# Tuning a nanobody against CutA, side chain by side chain

The surface this nanobody covered in the models was a mixed one: parts of two helices rich in arginine, a stretch of strand bearing glutamates and a tyrosine, and a loop running through histidine, proline, tyrosine and lysine. It belongs to CutA, a divalent-cation tolerance protein from Thermococcus sp.

Target sequence: MEMILVYTTFPDMETARRIVGELVKKRIIACANLREHDALYIENGDVVEREEIGALIKTEVGKWKELKEEIRRMHPYKTPLLMRIDVDRVNHEYIEWMEKVLG

Starting nanobody: QVQLQESGGGLVQAGGSLRLSCAASGSISYIYRMGWYRQAPGKQRELVAAIFNDGSAEYANSVKGRFTISRDNAANTVYLQMNSLKPEDTAVYYCNVIISSGPPRLTSYWGQGTQVTVSS

Co-folded model of the target and the binder:
């Protein structure tokens, strides 16, 4: 198993829990960490701030294509961030757990 | 800008049926959620039903089993089939559409409302 992390964001916790919950239920992801954060970006020439929920998703490389398709289908944003980070090393016990939950 | 056009309200006897529709038009990039809220005199506006971009739906407990929400994505239109209507369903029904124009931006649009009156 080759572990990957995937980062995406949601507009609120209710949305994040609903979508991430479906991904866990379908065994597309092993788990995700959800955190509140502020997003800063330019809107009409000004820096604006919006609260968002960051989702740090833990899964394996073989789930990547299916994860992209499900996020595209369910995500509230037209162009959601879906950033994949390949994991170089992880403790063996965690990989064993992930293999059990991803089936 | 986005405009919402509601139709299908009116007067109906208890036990009857009505079908509401709401068509969204204008600068529509991506519709995340469409739904119906209602407001009876002296009460706060409450969610009746919502349907998401993936086709899943949520209903208020008071309407489960009697109301069905659906959407036509090609027409940007949401429907509310209201069966077994009761006098307590009497309210102004508002269409609500949530549109994403880019991350992290969601914008909510509201219809002008359509009256539903259920007589005993």
């Amino acid at each position: 198993m080759e572990m990957i992390l995937v980062y995406t964001t949601f507009p609120d916790m209710e949305t994040a829990r609903r979508i991430v919950g479906e991904l866990v239920k379908k065994r597309i992801i092993a788990c995700a960490n959800l955190r509140e954060h502020d997003a800063l970006y330019i809107e009409n020439g000004d820096v604006v701030e919006r609260e968002e929920i960051g989702a740090l998703i833990k899964t394996e490389v073989g789930k990547w294509k299916e994860l992209k398709e499900e996020i595209r289908r369910m995500h509230p944003y037209k162009t959601p961030l879906l950033m994949r980070i390949d994991v170089d090393r992880v403790n063996h016990e965690y990989i064993e757990w992930m293999e059990k939950v991803l089936g | 800008q986005v405009q919402l056009q509601e139709s299908g309200g009116g007067l109906v006897q208890a036990g009857g049926s009505l079908r509401l529709s709401c068509a969204a038009s204008g600068s529509i990039s991506y519709i995340y959620r469409m739904g119906w809220y209602r407001q009876a005199p002296g009460k706060q506006r409450e969610l009746v039903a919502a349907i998401f971009n993936d086709g899943s739906a949520e209903y208020a407990n008071s309407v489960k089993g009697r109301f069905t929400i659906s959407r036509d994505n090609a027409a940007n239109t949401v429907y509310l089939q209201m069966n077994s209507l009761k006098p307590e369903d009497t309210a102004v029904y508002y269409c609500n559409v949530i549109i994403s124009s880019g991350p992290p931006r969601l914008t909510s649009y509201w219809g002008q409302g359509t009256q539903v009156t259920v007589s005993s």

All structures and binding effects here were inferred by computation, not observed in experiments. Residues are numbered sequentially along each chain, not by an antibody scheme. Mutations were always in the nanobody, and their contact partners always in CutA. Each variant was built on and compared with the incumbent, the best design up to that point.

## 1. Tyr30Arg

The nanobody's Tyr30, in CDR1, hydrogen-bonded to the backbone of CutA's His75 and lay against Pro76, Tyr77 and Lys78. Tyr30Arg was predicted to be unfavorable for binding and was dropped. The variant had no reliable pose. In this setting, trading a ring for a positive charge beside Lys78 may have been costly.

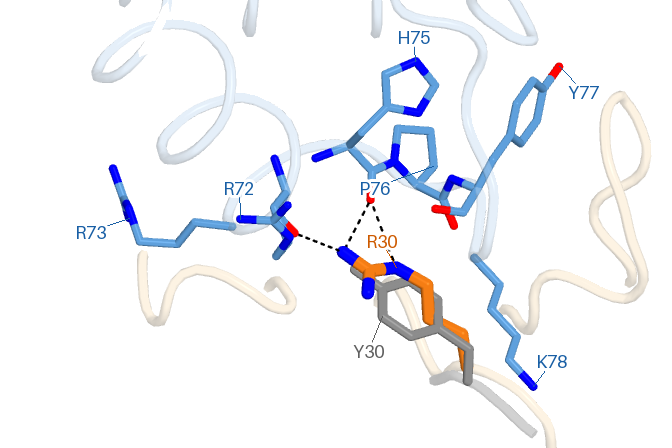
Tyr30Arg near CutA's His75 to Lys78, with the old side chain gray, the new one orange and target residues blue. Here and below, any dashes link polar atoms that lie close in one sampled model; a bond that most other predictions lack is treated as absent in the text.

## 2. Tyr32Asp and Ser100Gly

Tyr32 (CDR1) hydrogen-bonded to CutA's Arg18 and touched His75 and Pro76. Ser100 (CDR3) met Tyr77 and hydrogen-bonded to the Lys78 backbone. The pair was evaluated for binding, and the computed call was strongly unfavorable. No convincing complex emerged. Both mutations removed contact surface, so either could have been responsible.

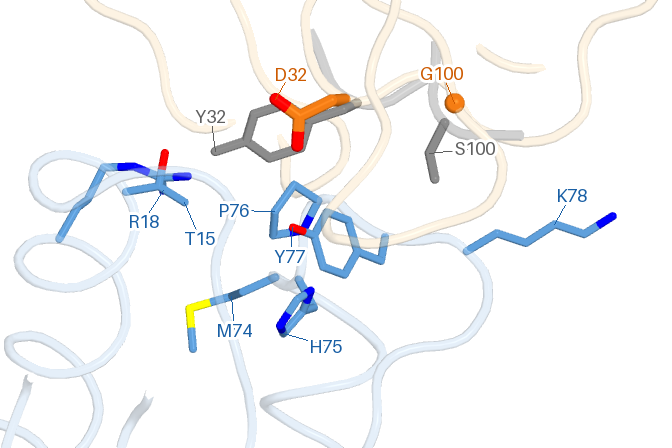
Tyr32Asp and Ser100Gly, laid onto the earlier design's pose, near CutA's Arg18 and His75 to Lys78.

## 3. Ser29Asn and Leu106Pro

Ser29 (CDR1) only grazed CutA's Lys78, while Leu106 (CDR3) rested on Pro11, Pro76 and Tyr77. In the model, these mutations left the nanobody much worse at binding, with no dependable placement. Proline shortens the side chain and constrains the backbone, making it the likelier culprit, though it was not tested alone.

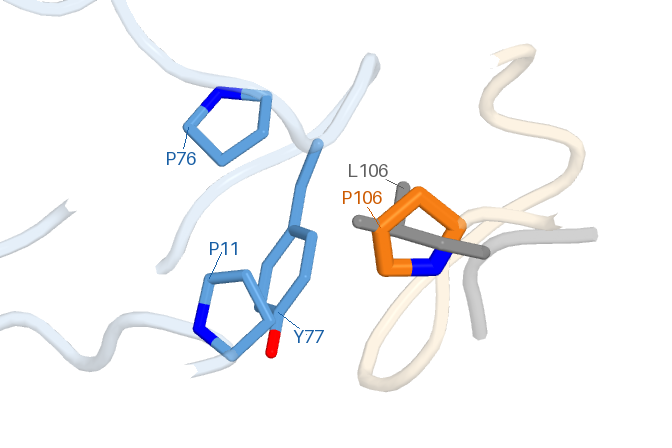
Leu106Pro beside CutA's Pro11, Pro76 and Tyr77.

## 4. Ser56Glu and Leu106Arg

Ser56 (CDR2) brushed CutA's Arg18, and Leu106 sat on its patch of prolines and tyrosine. The prediction for the pair: strongly unfavorable. The pose was uncertain. A charged arginine plausibly suited that greasy patch poorly, but the glutamate may have contributed too.

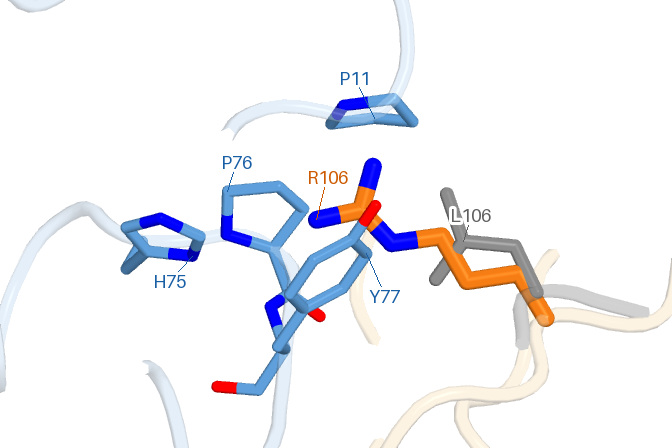
Leu106Arg, laid onto the earlier design's pose, near CutA's Pro11, Pro76 and Tyr77.

## 5. Ser100Leu

Ser100 touched CutA's Tyr77 and hydrogen-bonded to the backbone of Lys78. Ser100Leu was assessed on its own, and the predicted effect was strongly unfavorable. It yielded no trustworthy pose. Leucine gave up the hydroxyl and added bulk, which the surrounding residues of this design may not have accommodated.

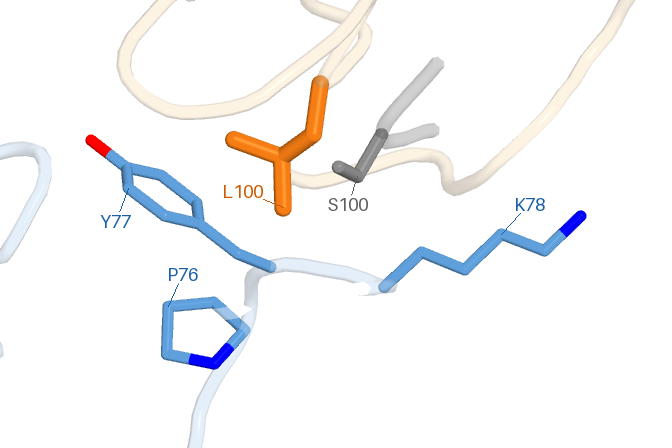
Ser100Leu next to CutA's Pro76, Tyr77 and Lys78.

## 6. Ser29Asp and Pro103Ser

Ser29 made only glancing contact with CutA's Lys78, and Pro103 (CDR3) leaned on Tyr77. In the model, the two mutations appeared to improve binding, and this variant became the incumbent.

Asp29 lay against Lys78 and formed a salt bridge with it, while Ser103 kept the Tyr77 contact. The new charge pair is an attractive explanation, although a more flexible CDR3 could also have helped.

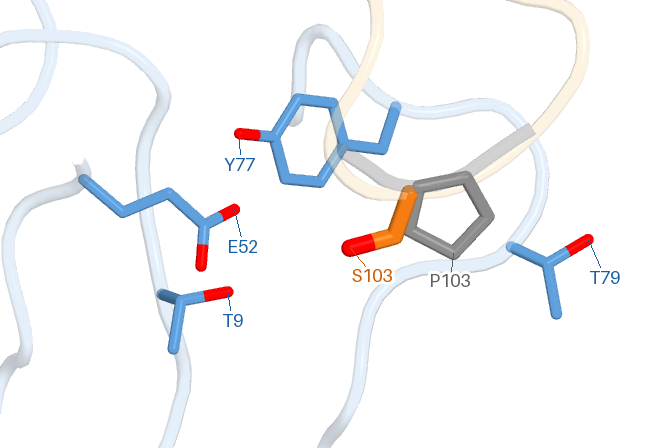
Pro103Ser near CutA's Glu52, Tyr77 and Thr79.

## 7. Tyr32Leu and Arg105Lys

Tyr32 linked CutA's Arg18 with His75 and Pro76, and Arg105 (CDR3) formed a salt bridge with Glu43. The forecast for this pair: strongly unfavorable. The nanobody could not be placed with confidence. Lysine kept the charge, whereas leucine lost both ring and hydroxyl, which cast suspicion on position 32 without isolating it.

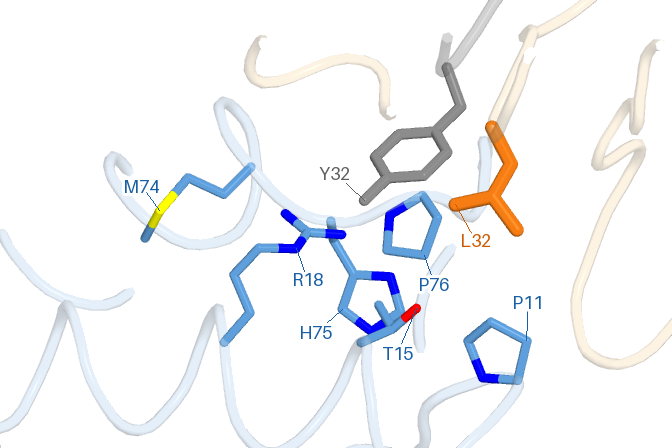
Tyr32Leu among CutA's Thr15, Arg18, His75 and Pro76.

## 8. Tyr32Thr and Asp54Glu

Tyr32 reached CutA's Arg18 with its hydroxyl. Asp54 (CDR2) touched Arg73 and Met74 and paired with Arg73's charge. The computed call on the two mutations was strongly unfavorable, and no reliable pose was found. Threonine has a hydroxyl but probably lacked the reach. All three Tyr32 replacements had fared badly, though each came with a second mutation.

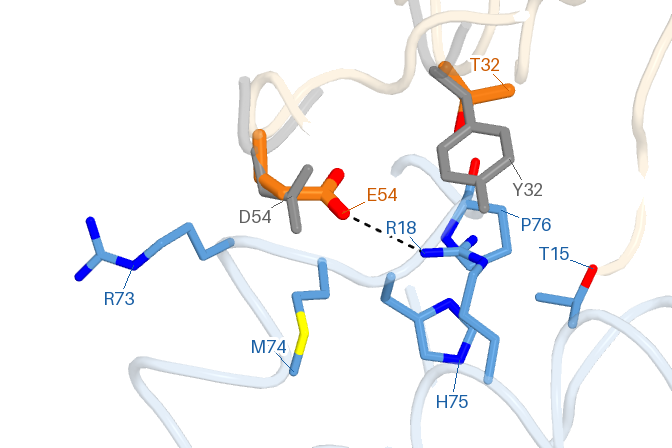
Tyr32Thr and Asp54Glu near CutA's Arg18 and Arg73 to Pro76.

## 9. Tyr30Trp and Leu106Lys

Tyr30 hydrogen-bonded to CutA's His75 backbone and met Tyr77 and Lys78, while Leu106 covered Pro11, Pro76 and Tyr77. The modelled variant appeared far worse at binding, and its position was unresolved. Tryptophan may have been too broad, or lysine too polar for the patch that leucine had occupied.

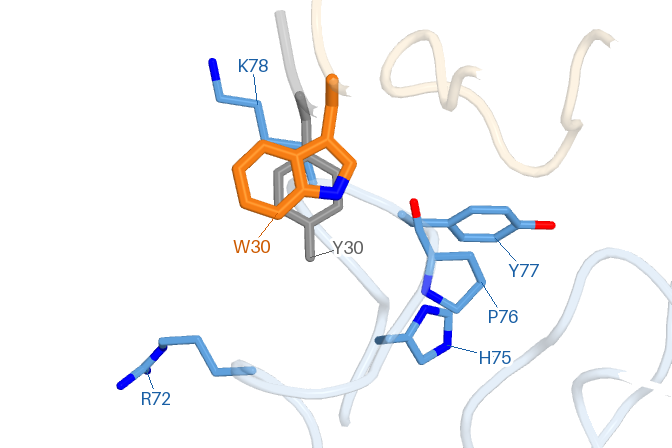
Tyr30Trp alongside CutA's His75 to Lys78.

## 10. Pro104Ile

Pro104 (CDR3) touched CutA's Tyr41, Arg50, Glu52 and Tyr77, and its backbone hydrogen-bonded to Tyr77. The prediction for Pro104Ile: little or no effect. The incumbent stayed.

Ile104 kept Tyr41, Glu52 and the hydrogen bond but no longer packed against Arg50 or Tyr77. The nanobody's Gly102 gained backbone hydrogen bonds to Lys78 and Thr79, Ser103 moved from Tyr77 to Thr79, and Arg105 lost its packing with Glu43. Gains and losses seemingly cancelled.

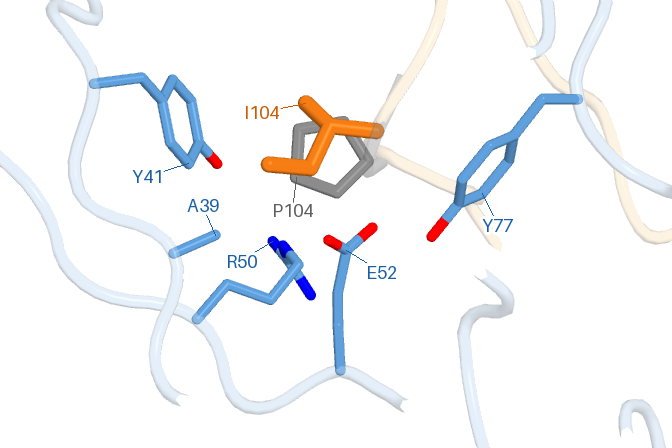
Pro104Ile near CutA's Tyr41, Arg50, Glu52 and Tyr77.

## 11. Asp54Asn

Asp54 lay against CutA's Arg73 and Met74, with a salt bridge to the arginine. Asp54Asn was evaluated for binding, and the computed call was unfavorable, so it was set aside.

Asn54 still touched Arg73 but lost the salt bridge and Met74. Because asparagine is nearly aspartate's shape, this single mutation suggested that the negative charge mattered beside the target's arginines.

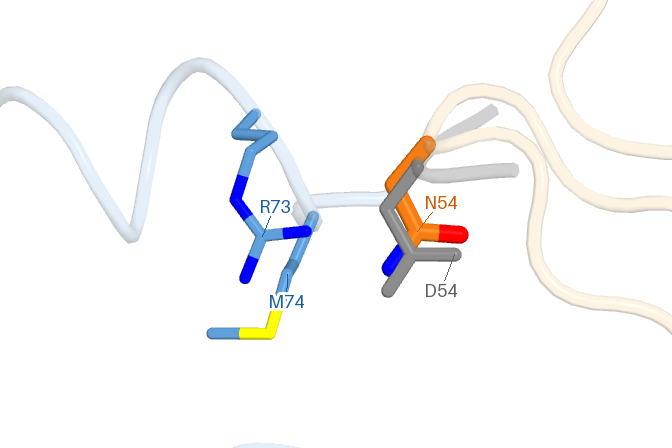
Asp54Asn with CutA's Arg73 and Met74.

## 12. Tyr30Arg and Pro104Arg

Tyr30 held CutA's His75 backbone and touched Tyr77 and Lys78. Pro104 sat against Tyr41, Arg50, Glu52 and Tyr77. In this model, the two arginines appeared to leave the nanobody better at binding, and both were carried forward.

Arg30 hydrogen-bonded to the His75 and Pro76 backbones and lay along Lys78. Arg104 packed against Tyr41 and Tyr77 and formed a salt bridge with Glu52. Elsewhere, the nanobody's Ser100 switched its hydrogen bond from Lys78 to Pro76, Asn53 lost its bond to His75, and Ser103 eased off Tyr77.

Tyr30Arg had scored worse alone in variant 1. Here Arg104 may have outweighed its cost, or the neighboring Asp29 may have offset its charge.

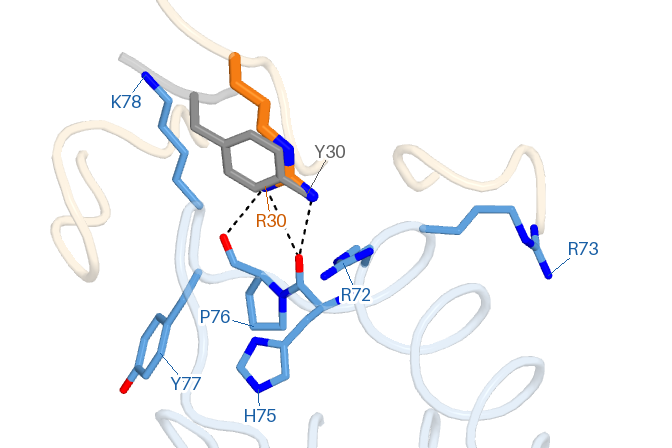
Tyr30Arg beside CutA's His75, Pro76, Tyr77 and Lys78.

## 13. Asp54Glu and Ser100Leu

Asp54 had its salt bridge to CutA's Arg73, a backbone hydrogen bond to the same residue and contact with Met74. Ser100 hydrogen-bonded to the Pro76 backbone. The prediction for the pair: favorable. It became the new incumbent.

The longer Glu54 formed its salt bridge with Arg18 instead, still touching Arg73 and Met74, and Leu100 settled against Tyr77 and Lys78. The nanobody's Arg30 gained contact with Tyr77 and Asn53 moved its hydrogen bond from Arg73 to His75, while Tyr32 lost His75 and Arg105 approached the like-charged Arg50.

Both mutations had appeared in much poorer variants. Glu54 now had Tyr32 alongside it, and changes at positions 29, 30, 103 and 104 may have made room for leucine.

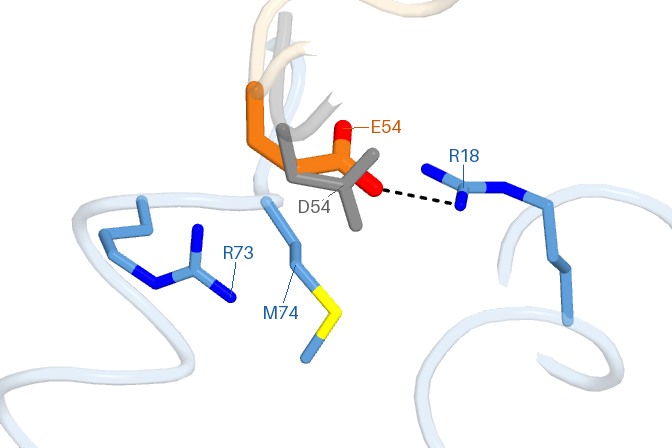
Asp54Glu among CutA's Arg18, Arg73 and Met74.

## 14. Leu100Ser and Ser103Pro

Leu100 rested on CutA's Tyr77 and Lys78, and Ser103 lightly brushed Tyr41, Glu43 and Tyr77. Restoring both starting residues drew a computed call of unfavorable, and the incumbent held.

Ser100 hydrogen-bonded to the Pro76 backbone and touched Lys78, while Pro103 made backbone hydrogen bonds with Lys78 and Thr79. Among other shifts, the nanobody's Arg30 came away from Tyr77 and Lys78. The added hydrogen bonds apparently did not repay the lost packing, though neither reversal could be blamed individually.

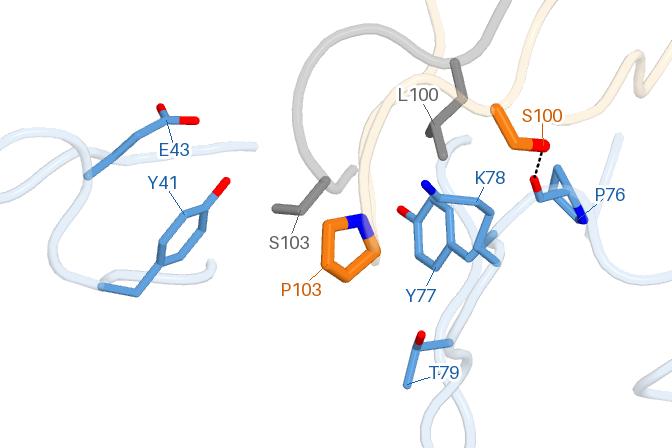
Leu100Ser and Ser103Pro near CutA's Tyr41, Glu43 and Pro76 to Thr79.

## 15. Arg30Phe and Arg104Asn

Arg30 hydrogen-bonded to CutA's His75 and Pro76 backbones and lay along Pro76 to Lys78. Arg104 touched Tyr41 and Tyr77 and paired with Glu52. In the model, replacing both left binding much worse, with no credible pose. Phenylalanine's ring cannot donate those hydrogen bonds and asparagine cannot form the salt bridge, so either loss might explain it.

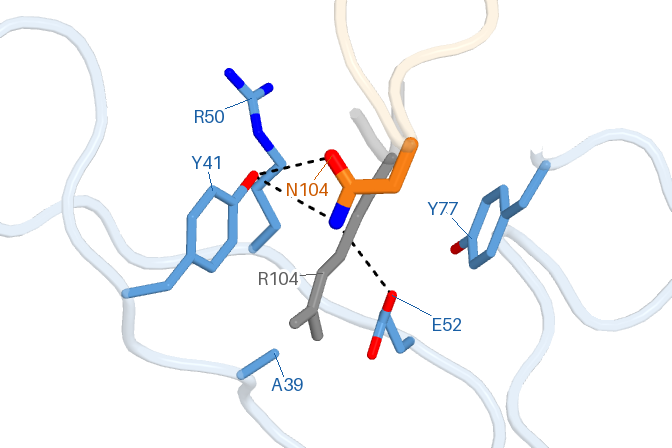
Arg104Asn near CutA's Tyr41, Glu52 and Tyr77.

## 16. Phe52Tyr

The nanobody's Phe52 (CDR2) lay against CutA's Arg18. The prediction for Phe52Tyr: essentially no effect, so phenylalanine was retained. Tyr52 made the same contact and no new hydrogen bond. The ring, which can stack against arginine, seemed to be what counted.

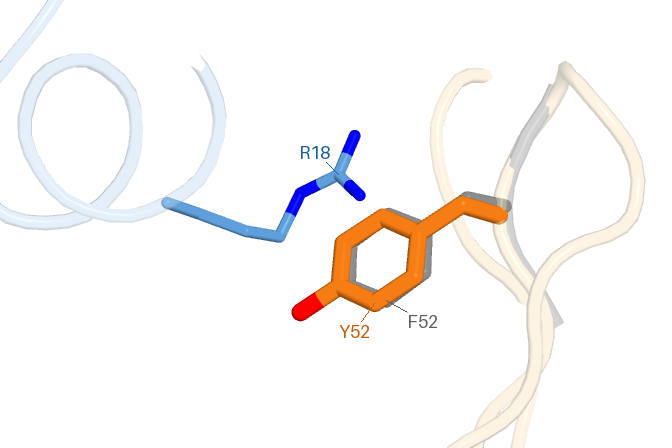
Phe52Tyr beside CutA's Arg18.

## 17. Asn53Ile

Asn53 (CDR2) hydrogen-bonded to the backbone of CutA's His75. Asn53Ile was evaluated for binding, and the computed call was favorable, making it the incumbent.

Ile53 gave up the hydrogen bond and packed against Met74. Asparagine's bond had come and gone between variants, so it may have been worth less than a nonpolar contact that sheltered methionine from water.

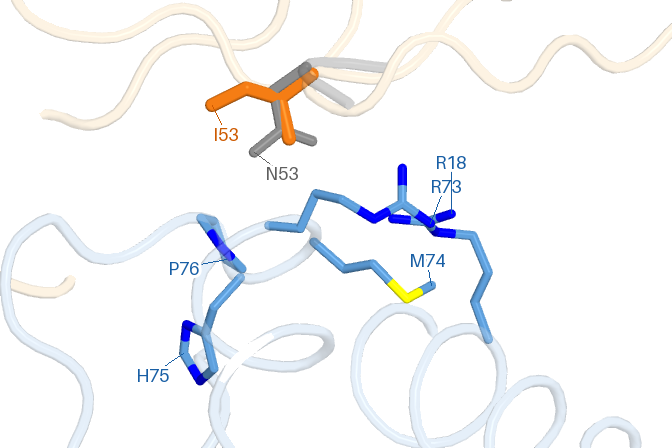
Asn53Ile near CutA's Arg73, Met74 and His75.

## 18. Glu54Val and Arg104Leu

Glu54 formed a salt bridge with CutA's Arg18 and contacted Arg73 and Met74. Arg104 paired with Glu52 and touched Tyr41 and Tyr77. In this model, the two mutations left the nanobody far worse at binding, and it had no dependable pose. Removing both salt bridges at once was the likely cause, though their shares could not be separated.

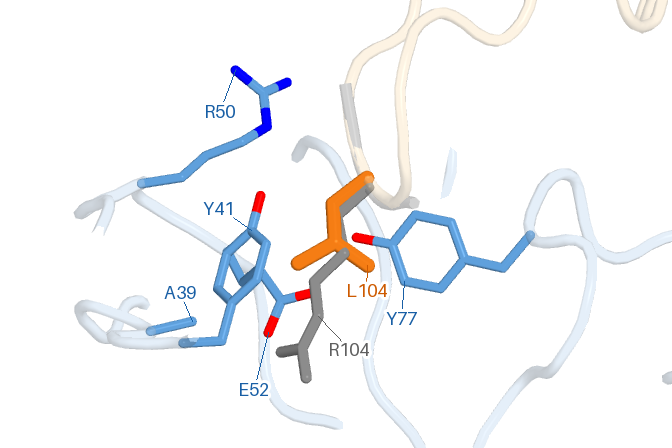
Arg104Leu near CutA's Tyr41, Glu52 and Tyr77.

## What CutA wants from a binder

The best design was variant 17, carrying Ser29Asp, Tyr30Arg, Asn53Ile, Asp54Glu, Ser100Leu, Pro103Ser and Pro104Arg. It was predicted to bind far better than the start, with a confidently modelled interface.

Final nanobody: QVQLQESGGGLVQAGGSLRLSCAASGSIDRIYRMGWYRQAPGKQRELVAAIFIEGSAEYANSVKGRFTISRDNAANTVYLQMNSLKPEDTAVYYCNVIILSGSRRLTSYWGQGTQVTVSS

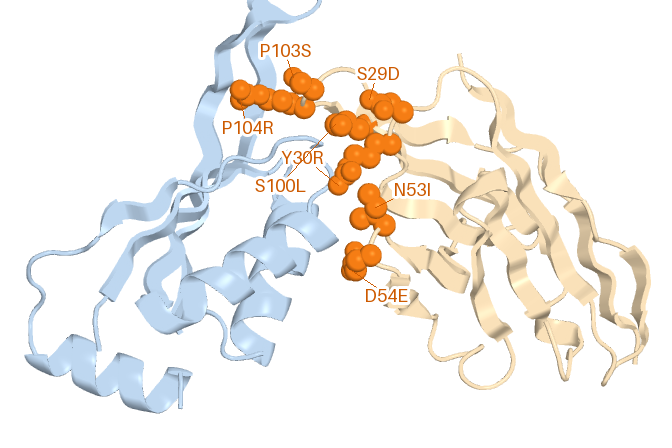
The whole final complex, with CutA pale blue, the nanobody pale orange and side chains that differ from the start as orange spheres.

The predictions favored matching CutA's charges locally: acids at binder positions 29 and 54, facing the target's Lys78 and its Arg18 and Arg73, and arginine at 104, reaching Glu52 past Tyr41 and Tyr77. Along the target's His75 to Lys78 loop, they favored Arg30 for backbone hydrogen bonds and Leu100 for packing, but only in combination with other changes.

They also favored nonpolar and aromatic cover: binder Ile53 on the target's Met74, Leu106 on Pro11, a ring at 52 against Arg18, and Tyr32 spanning Thr15, Arg18 and Pro76. The binder's Arg105 ended up beside the like-charged Arg50, a possible weak spot.

The predictions argued against neutralizing position 54 and, with less certainty because these mutations came in pairs, against shrinking Tyr32, putting proline or a positive charge at 106, or removing the arginine from 104.